Biochemist: Which surface does this 80-residue minibinder cover on its target, a DUF4325 domain-containing protein from Burkholderiales?

The target sequence is MISIARDFSLSPAARYRKEGPNSGQRFREELLYPPLAAGQKVIVNLDGAVGYGSSFLEEAFGGLIRSGLTLDELESRLTIESKLATYKNRVWRYIRSAAALARPRG

The starting binder is SPGFLADLKEFSDKELKDWIKLAIENIKGAVFEFRKNGYNKEMRKLLIKIIESVLKVVDGLTKKQIKELKKQLKLAKEKN

Folding the sequences together gives this model.
Amino acid sequence: MISIARDFSLSPAARYRKEGPNSGQRFREELLYPPLAAGQKVIVNLDGAVGYGSSFLEEAFGGLIRSGLTLDELESRLTIESKLATYKNRVWRYIRSAAALARPRG
Amino acid sequence: SPGFLADLKEFSDKELKDWIKLAIENIKGAVFEFRKNGYNKEMRKLLIKIIESVLKVVDGLTKKQIKELKKQLKLAKEKN
């Protein structure tokens, strides 16, 4: 289990590493992508941080698709835990939106 | 930091009320842990900024919630 508040930052913020040390890009690259790409099941707990911006969540989780993982792989390997259902729902919306943009048309 | 505040505008009234309750719980826990274990300078600044931003920007805080957040802000500003 990965706890963002405990294992990464109490104040996750911004999209890219160049914008700050607690970015969605850094979280994805250092903690989230490696075990998922290795085929491991990963639980991410969102509780404990005060809030999450859309840029952080979209880069961290939508960025998994852009890094080469498929929606099917994430649906089977990734679990999001949050006392606030709004954040869990946004994470999956961002993943599915990124997957929709990656699909061939035609 | 303040990026999550802009996204709160997309929350329904129920979602915002739930967020506020959890945010205050999380702030209280963070202030308690830092006071117990000693502040590092950067985390103290960050915690103060988070609490000030919530007080300034978040709509729908009750009088009781405002009082609690102001209490936590005072505690975060106190040096040990």
């Amino acid at each position: 289990m990965i706890s963002i508040a405990r294992d990464f930052s109490l104040s996750p913020a911004a999209r890219y590493r160049k914008e700050g040390p607690n970015s969605g890009q850094r979280f994805r690259e250092e903690l989230l992508y490696p075990p998922l790409a290795a085929g491991q099941k990963v639980i991410v707990n969102l509780d404990g941080a005060v809030g999450y911006g859309s840029s952080f969540l979209e880069e961290a989780f939508g960025g998994l698709i852009r890094s080469g993982l498929t929606l099917d792989e994430l649906e089977s390997r990734l679990t999001i835990e949050s006392k606030l259902a709004t954040y869990k729902n946004r994470v999956w919306r961002y993943i599915r939106s990124a997957a929709a943009l990656a699909r061939p048309r035609g | 930091s303040p990026g999550f505040l802009a996204d709160l505008k997309e929350f329904s009234d129920k979602e915002l009320k739930d967020w506020i309750k959890l945010a205050i719980e999380n702030i209280k826990g963070a202030v308690f842990e830092f006071r117990k274990n000693g502040y590092n300078k950067e985390m103290r600044k960050l915690l103060i900024k988070i609490i000030e931003s919530v007080l300034k920007v978040v709509d729908g805080l009750t009088k009781k919630q405002i009082k609690e957040l102001k209490k936590q802000l005072k505690l975060a500003k106190e040096k040990n």

Structural biologist: It covers mostly loops, centred on the target's stretch from Gly48 to Gly53, along with Leu10, Ser11, Lys83 and Leu84. Target helices add Ser54, Thr86, Tyr87 and Arg90. Every structure, gain, loss and tie here is a computational estimate, not a measurement.

Biochemist: Call the best design so far the template. If we put asparagine in place of the binder's Glu10, do we lose affinity?

Structural biologist: No, predicted affinity holds about level. Glu10, in helix 1, forms a salt bridge with the target's Arg90, which asparagine only grazes, so that bridge seems dispensable. The template stays unchanged.

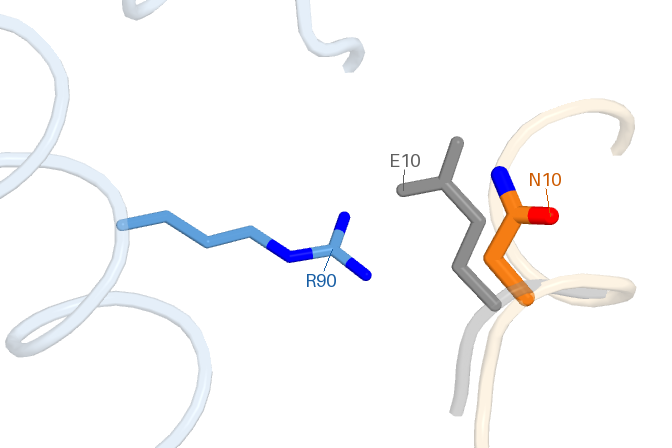
Asparagine (orange) in place of Glu10 (gray), with the target's Arg90 in blue. In every panel, a dashed line is a polar contact in that particular model; the discussion ignores those that don't recur across predictions.

Biochemist: Is serine in place of Asn26 worth synthesizing for tighter binding?

Structural biologist: Likely yes: predicted binding improves, and this becomes the template. Both side chains hydrogen-bond from helix 2 to the target's Ala49 backbone and touch Gly48, but serine rests against Val50 instead of Ala49. The binder's Ala30 also reaches the target's Leu10, suggesting that a smaller residue lets the helix settle closer.

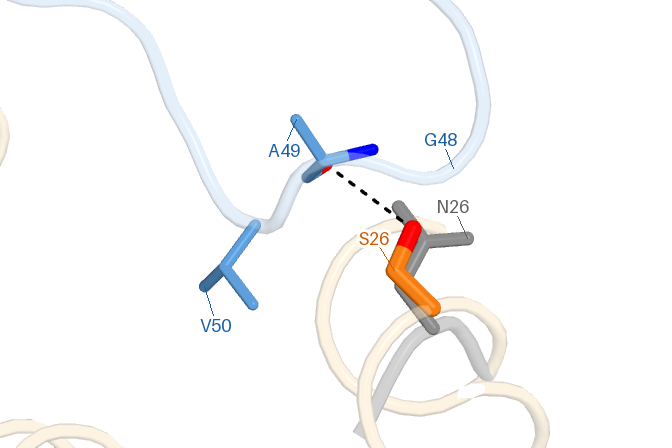
Serine in place of Asn26, with target Gly48, Ala49 and Val50.

Biochemist: Would a variant with aspartate in place of Glu10 and phenylalanine in place of Leu47 outcompete the template?

Structural biologist: It is predicted to, and both edits carry forward. In helix 3, Leu47 hardly reaches the target's Leu10, whereas phenylalanine lies against Leu10 and Val50. Aspartate gives up the Arg90 salt bridge. Better hydrophobic packing is a plausible cause, but neither edit is tested alone.

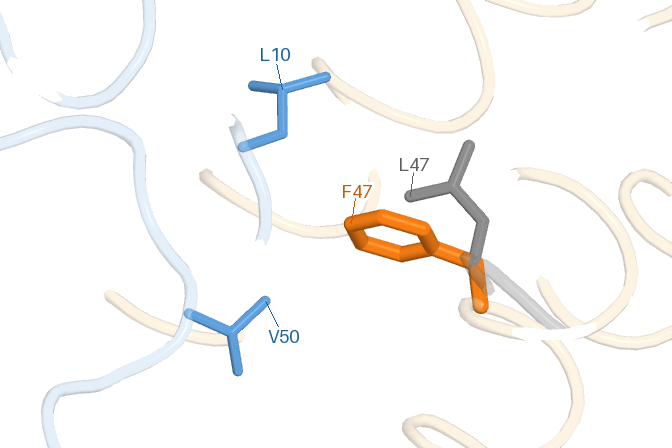
Phenylalanine in place of Leu47, with target Leu10 and Val50.

Biochemist: Does tryptophan in place of Leu22 give better affinity?

Structural biologist: Yes, computed affinity rises, making this the template. Leucine, in helix 2, touches the target's Lys83 and Leu84. Tryptophan keeps those, adds Asp47, Ala49, Val50, Tyr52 and Tyr87, and hydrogen-bonds to Asp47. Its broad ring and NH donor apparently outweigh losing the binder's Phe11 contact with Leu84 and Glu15 hydrogen bond to Thr86.

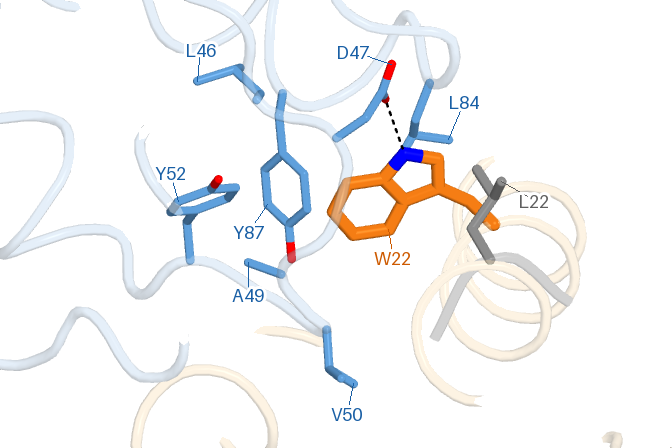
Tryptophan in place of Leu22, with target Asp47, Val50, Tyr52, Leu84 and Tyr87.

Biochemist: With tyrosine in place of both Glu15 and Ser26, do we lose affinity?

Structural biologist: Yes, predicted affinity falls steeply. In the template's helix 2, Glu15 touches the target's Thr86 and now pairs with Arg90, while Ser26 sits against Gly48 and Val50. Neither tyrosine can be placed reliably, so lost charge and added bulk are only guesses at the cause.

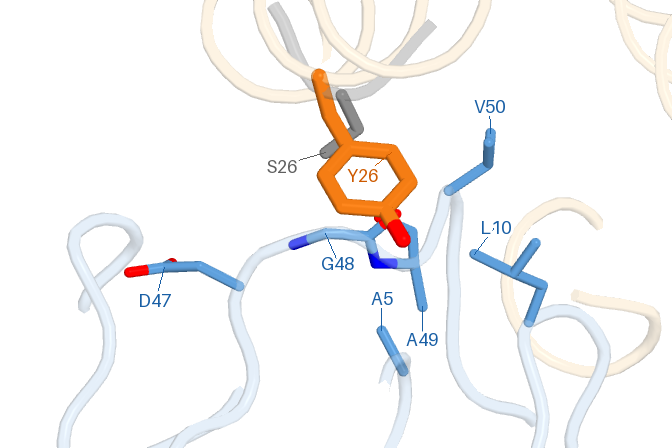
Tyrosine in place of Ser26, overlaid on the template's pose, with target Gly48, Ala49 and Val50.

Biochemist: Is threonine in place of Asp7 worth making?

Structural biologist: No, it is expected to bind more weakly. From helix 1, Asp7 hydrogen-bonds to both the backbone and side chain of the target's Ser54. Threonine retains only the backbone bond, so a carboxylate seems better suited to holding both.

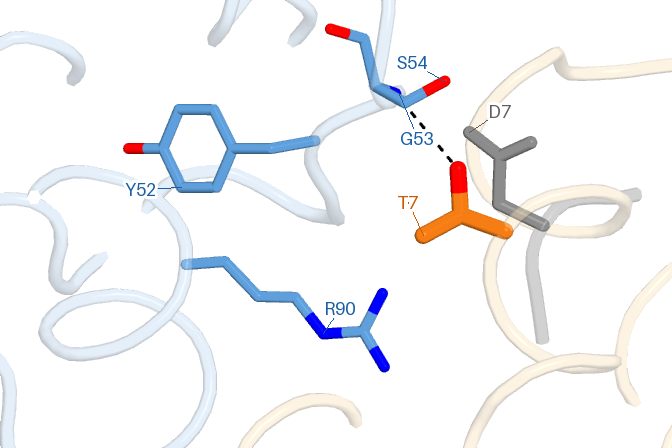
Threonine in place of Asp7, with target Gly53 and Ser54.

Biochemist: Would histidine in place of Trp22 beat the template to the target?

Structural biologist: No, it is predicted to lose badly. The smaller ring keeps only the target's Leu84 and Tyr87, with no bond to Asp47. The binder's Phe4 also leaves Val50, Gly51 and Tyr52, while its Asp7 gains contacts around Ser54, suggesting that the binder shifts.

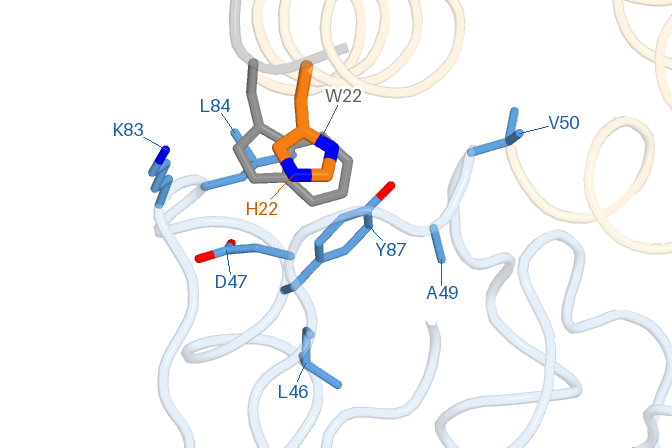
Histidine in place of Trp22, with target Asp47, Leu84 and Tyr87.

Biochemist: Does valine in place of Phe4 improve affinity?

Structural biologist: No, modelled affinity is poorer. Phe4, in helix 1, lies across the target's Val50, Gly51 and Tyr52. Valine is hydrophobic too, but misses Tyr52, and a new contact between the binder's Trp22 and Gly51 apparently cannot compensate.

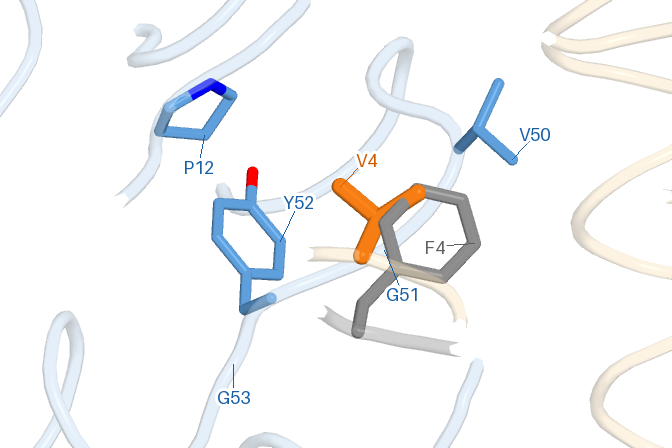
Valine in place of Phe4, with target Val50, Gly51 and Tyr52.

Biochemist: Do we lose affinity with glutamate in place of Asp18 and phenylalanine in place of Trp19?

Structural biologist: Yes, computed affinity falls. Both sit in helix 2, where position 18 just brushes the target's Leu84 either way. Phenylalanine still meets Leu84 and Tyr87, but loses tryptophan's Val50 packing and its hydrogen bonds to Tyr87 and the Val50 backbone. Those losses could explain it, though the edits are not separated.

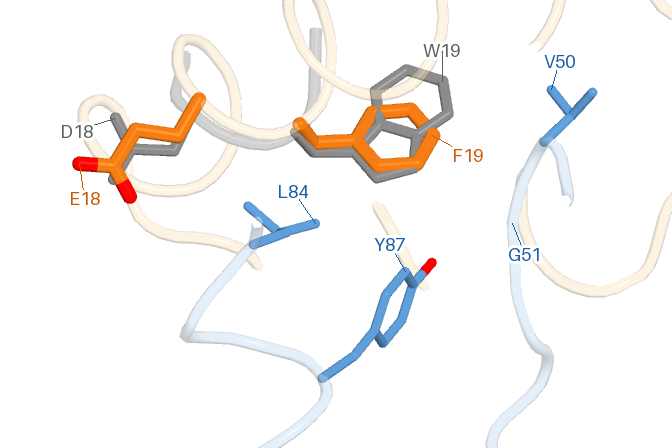
Phenylalanine in place of Trp19 and glutamate in place of Asp18, with target Val50, Leu84 and Tyr87.

Biochemist: Does valine in place of Phe11 merit synthesis?

Structural biologist: No, predicted binding is far weaker. Phe11 reaches from a binder loop to the target's Thr86, Tyr87 and Arg90. Valine may be too short to span them, but the variant has no dependable pose to confirm that.

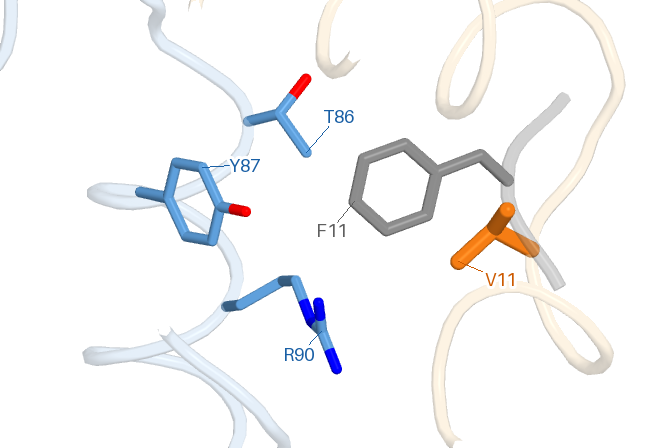
Valine in place of Phe11, with target Thr86, Tyr87 and Arg90.

Biochemist: Would asparagine in place of Asp18, with aspartate in place of Phe47, outcompete the template?

Structural biologist: No, it is expected to lose. Position 18 still only skims the target's Leu84. Aspartate abandons phenylalanine's hold on Leu10 and Val50, and the binder's Glu15 leaves Thr86. A charge probably suits that hydrophobic patch poorly, although either edit could contribute.

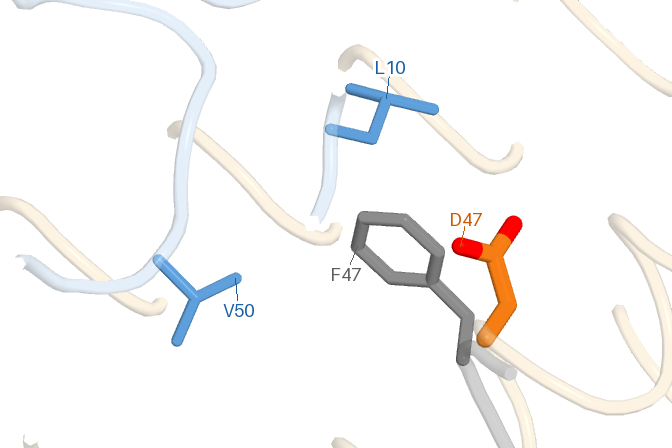
Aspartate in place of Phe47, with target Leu10 and Val50.

Biochemist: Is affinity better with threonine in place of Asp7 and tyrosine in place of Phe34?

Structural biologist: No, it is predicted to be poorer. Threonine here touches the target's Gly53 and Ser54 without aspartate's hydrogen bonds. Phe34, in helix 2, rests on the target's Leu10, while tyrosine finds no lasting contact. Threonine alone already does harm, so tyrosine's share is unclear.

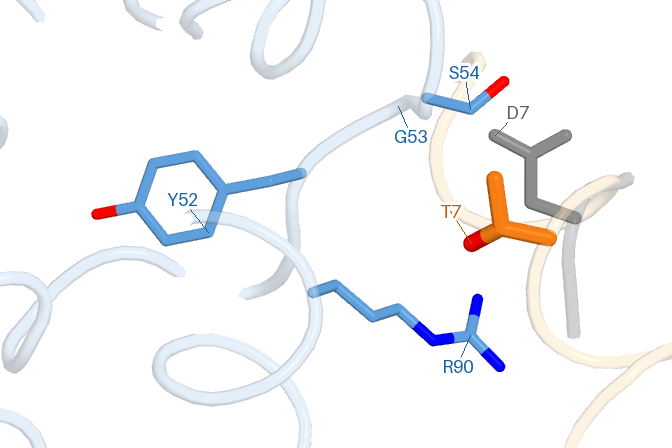
Threonine in place of Asp7, with target Tyr52, Gly53, Ser54 and Arg90.

Biochemist: If we put leucine in place of Ala23, does affinity drop?

Structural biologist: Yes, predicted affinity drops. Leucine presses from helix 2 onto the target's Val50, which alanine scarcely reaches. Although the binder's Trp22 and Ala30 also gain contacts, its Trp19 loses both packing and hydrogen bonding with Val50, and its Phe11 leaves Tyr87. The extra bulk seems to displace more valuable neighbours.

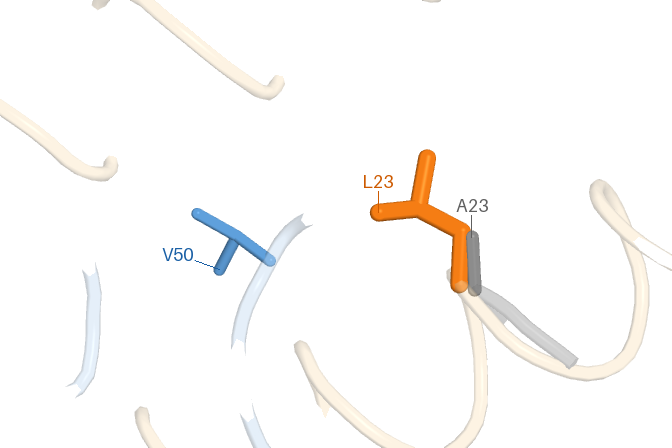
Leucine in place of Ala23, with target Val50.

Biochemist: Is tyrosine in place of Ser26 worth making on its own?

Structural biologist: No, it is expected to bind far more weakly. Tyrosine covers the target's Gly48, Ala49 and Val50, and the backbone hydrogen bond moves from Ala49 to Gly48. Meanwhile the binder's Trp22 loses Asp47 and its Ile27 loses Val50, as though the ring props helix 2 away from the loop.

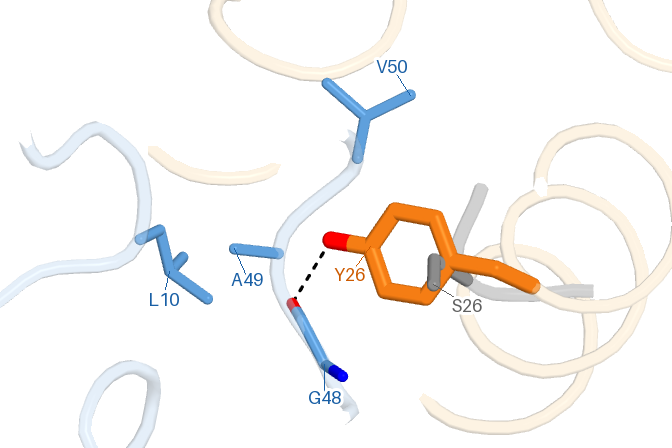
Tyrosine in place of Ser26, with target Leu10, Gly48, Ala49 and Val50.

Biochemist: Would serine in place of Phe4 win against the template?

Structural biologist: No, it is predicted to lose by a wide margin. Serine touches the target's Gly51 and Tyr52 but not Val50. The binder also loses hydrogen bonds from Asp7 to the Ser54 side chain and from Trp19 to the Val50 backbone. Given valine's milder loss, both size and hydrophobicity probably count here.

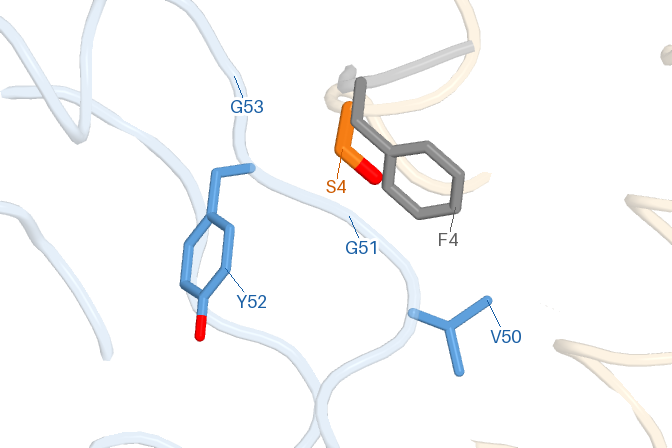
Serine in place of Phe4, with target Val50, Gly51 and Tyr52.

Biochemist: Does histidine in place of Glu15 give better affinity?

Structural biologist: No, computed affinity is much poorer. Glutamate touches the target's Thr86 and forms a salt bridge with Arg90, which a mostly neutral histidine is unlikely to replace. That remains an inference, because the variant's placement is uncertain.

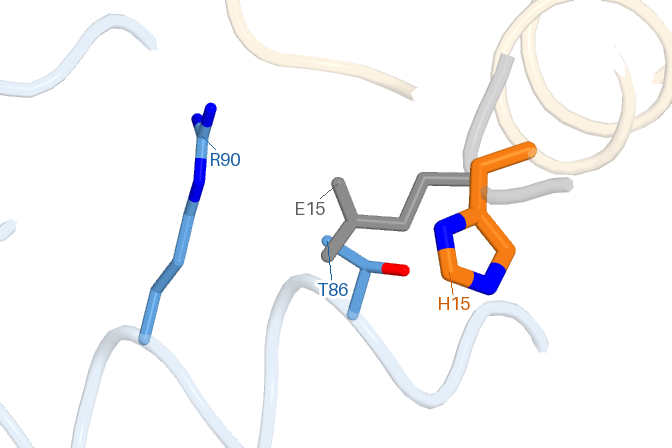
Histidine in place of Glu15, with target Thr86 and Arg90.

Biochemist: Does isoleucine in place of Trp22 cost us affinity?

Structural biologist: Yes, modelled affinity falls. Like the original leucine, isoleucine reaches only the target's Lys83 and Leu84, giving up the Asp47 hydrogen bond and the wider packing. With histidine also falling short, this site seems to favor tryptophan's combination of breadth and a donor.

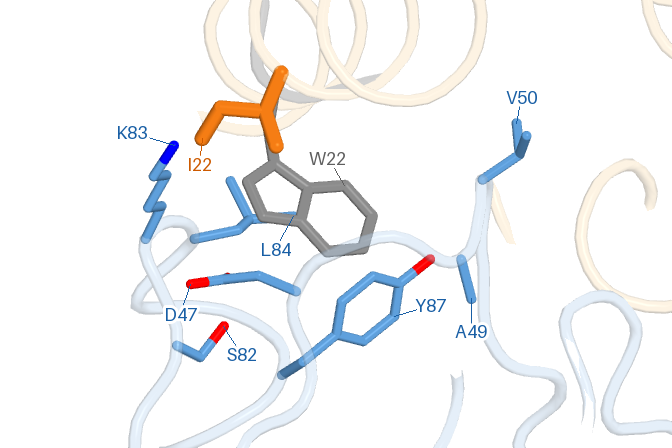
Isoleucine in place of Trp22, with target Asp47, Lys83, Leu84 and Tyr87.

Biochemist: For tighter binding, should I synthesize lysine in place of Phe34?

Structural biologist: No, predicted binding is far weaker. Phenylalanine's contact with the target's Leu10 disappears, and lysine finds no stable partner. Despite new contacts with the target's Gly48 and Gly51, the binder's Trp19 lets go of Val50 and its Trp22 of Ala49. Phe34 may help seat the whole helix.

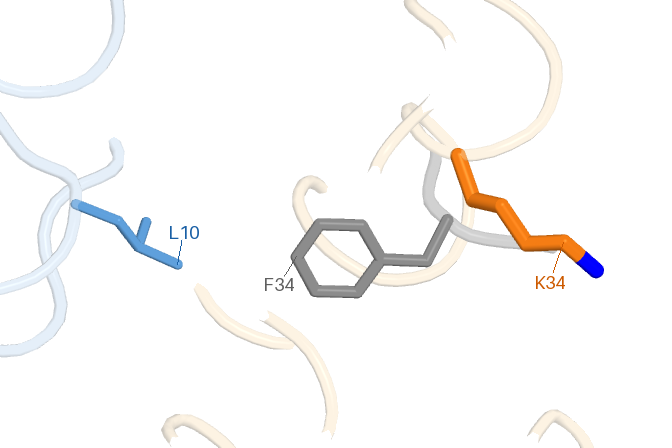
Lysine in place of Phe34, with target Leu10.

Biochemist: Would tyrosine in place of Phe11 outcompete the template?

Structural biologist: No, it is expected to lose. Tyrosine keeps the target's Thr86 and Arg90 but misses Tyr87, and the binder's Trp19 no longer rests against Val50. The added hydroxyl may shift the ring, though it costs less than valine does.

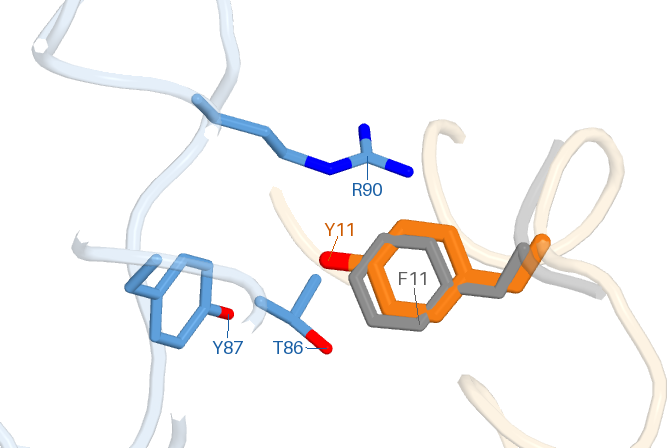
Tyrosine in place of Phe11, with target Thr86, Tyr87 and Arg90.

Biochemist: Which design comes out best overall?

Structural biologist: The one with aspartate in place of Glu10, tryptophan in place of Leu22, serine in place of Asn26 and phenylalanine in place of Leu47. It is predicted to bind far better than the start, with a confidently modelled interface.

Its sequence is SPGFLADLKDFSDKELKDWIKWAIESIKGAVFEFRKNGYNKEMRKLFIKIIESVLKVVDGLTKKQIKELKKQLKLAKEKN

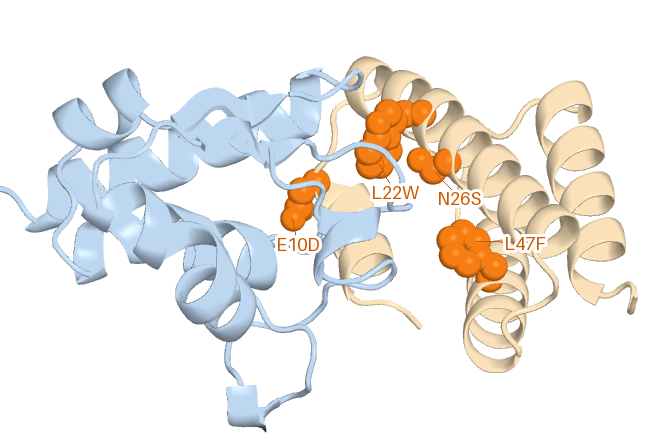
The final complex, with the target pale blue, the binder pale orange and side chains that differ from the start as orange spheres.

Biochemist: So what does this target want from a binder?

Structural biologist: The predictions favor aromatic side chains around the target's Val50 loop: phenylalanine at binder position 4, and tryptophans at 19 and 22 that both pack and hydrogen-bond. They also favor phenylalanine at 11, against the target's Thr86, Tyr87 and Arg90, and at 34 and 47, over its Leu10. The preferred polar anchors are the binder's Asp7 for Ser54 and Glu15 for Arg90, while binder position 10 seems tolerant.

Positions 23 and 26 do best small, as alanine and serine, since larger residues there appear to gain contacts at their neighbours' expense. The predictions also argue against shrinking the aromatic residues, adding a hydroxyl to Phe11, replacing the acidic anchors or putting a charge against the target's Leu10.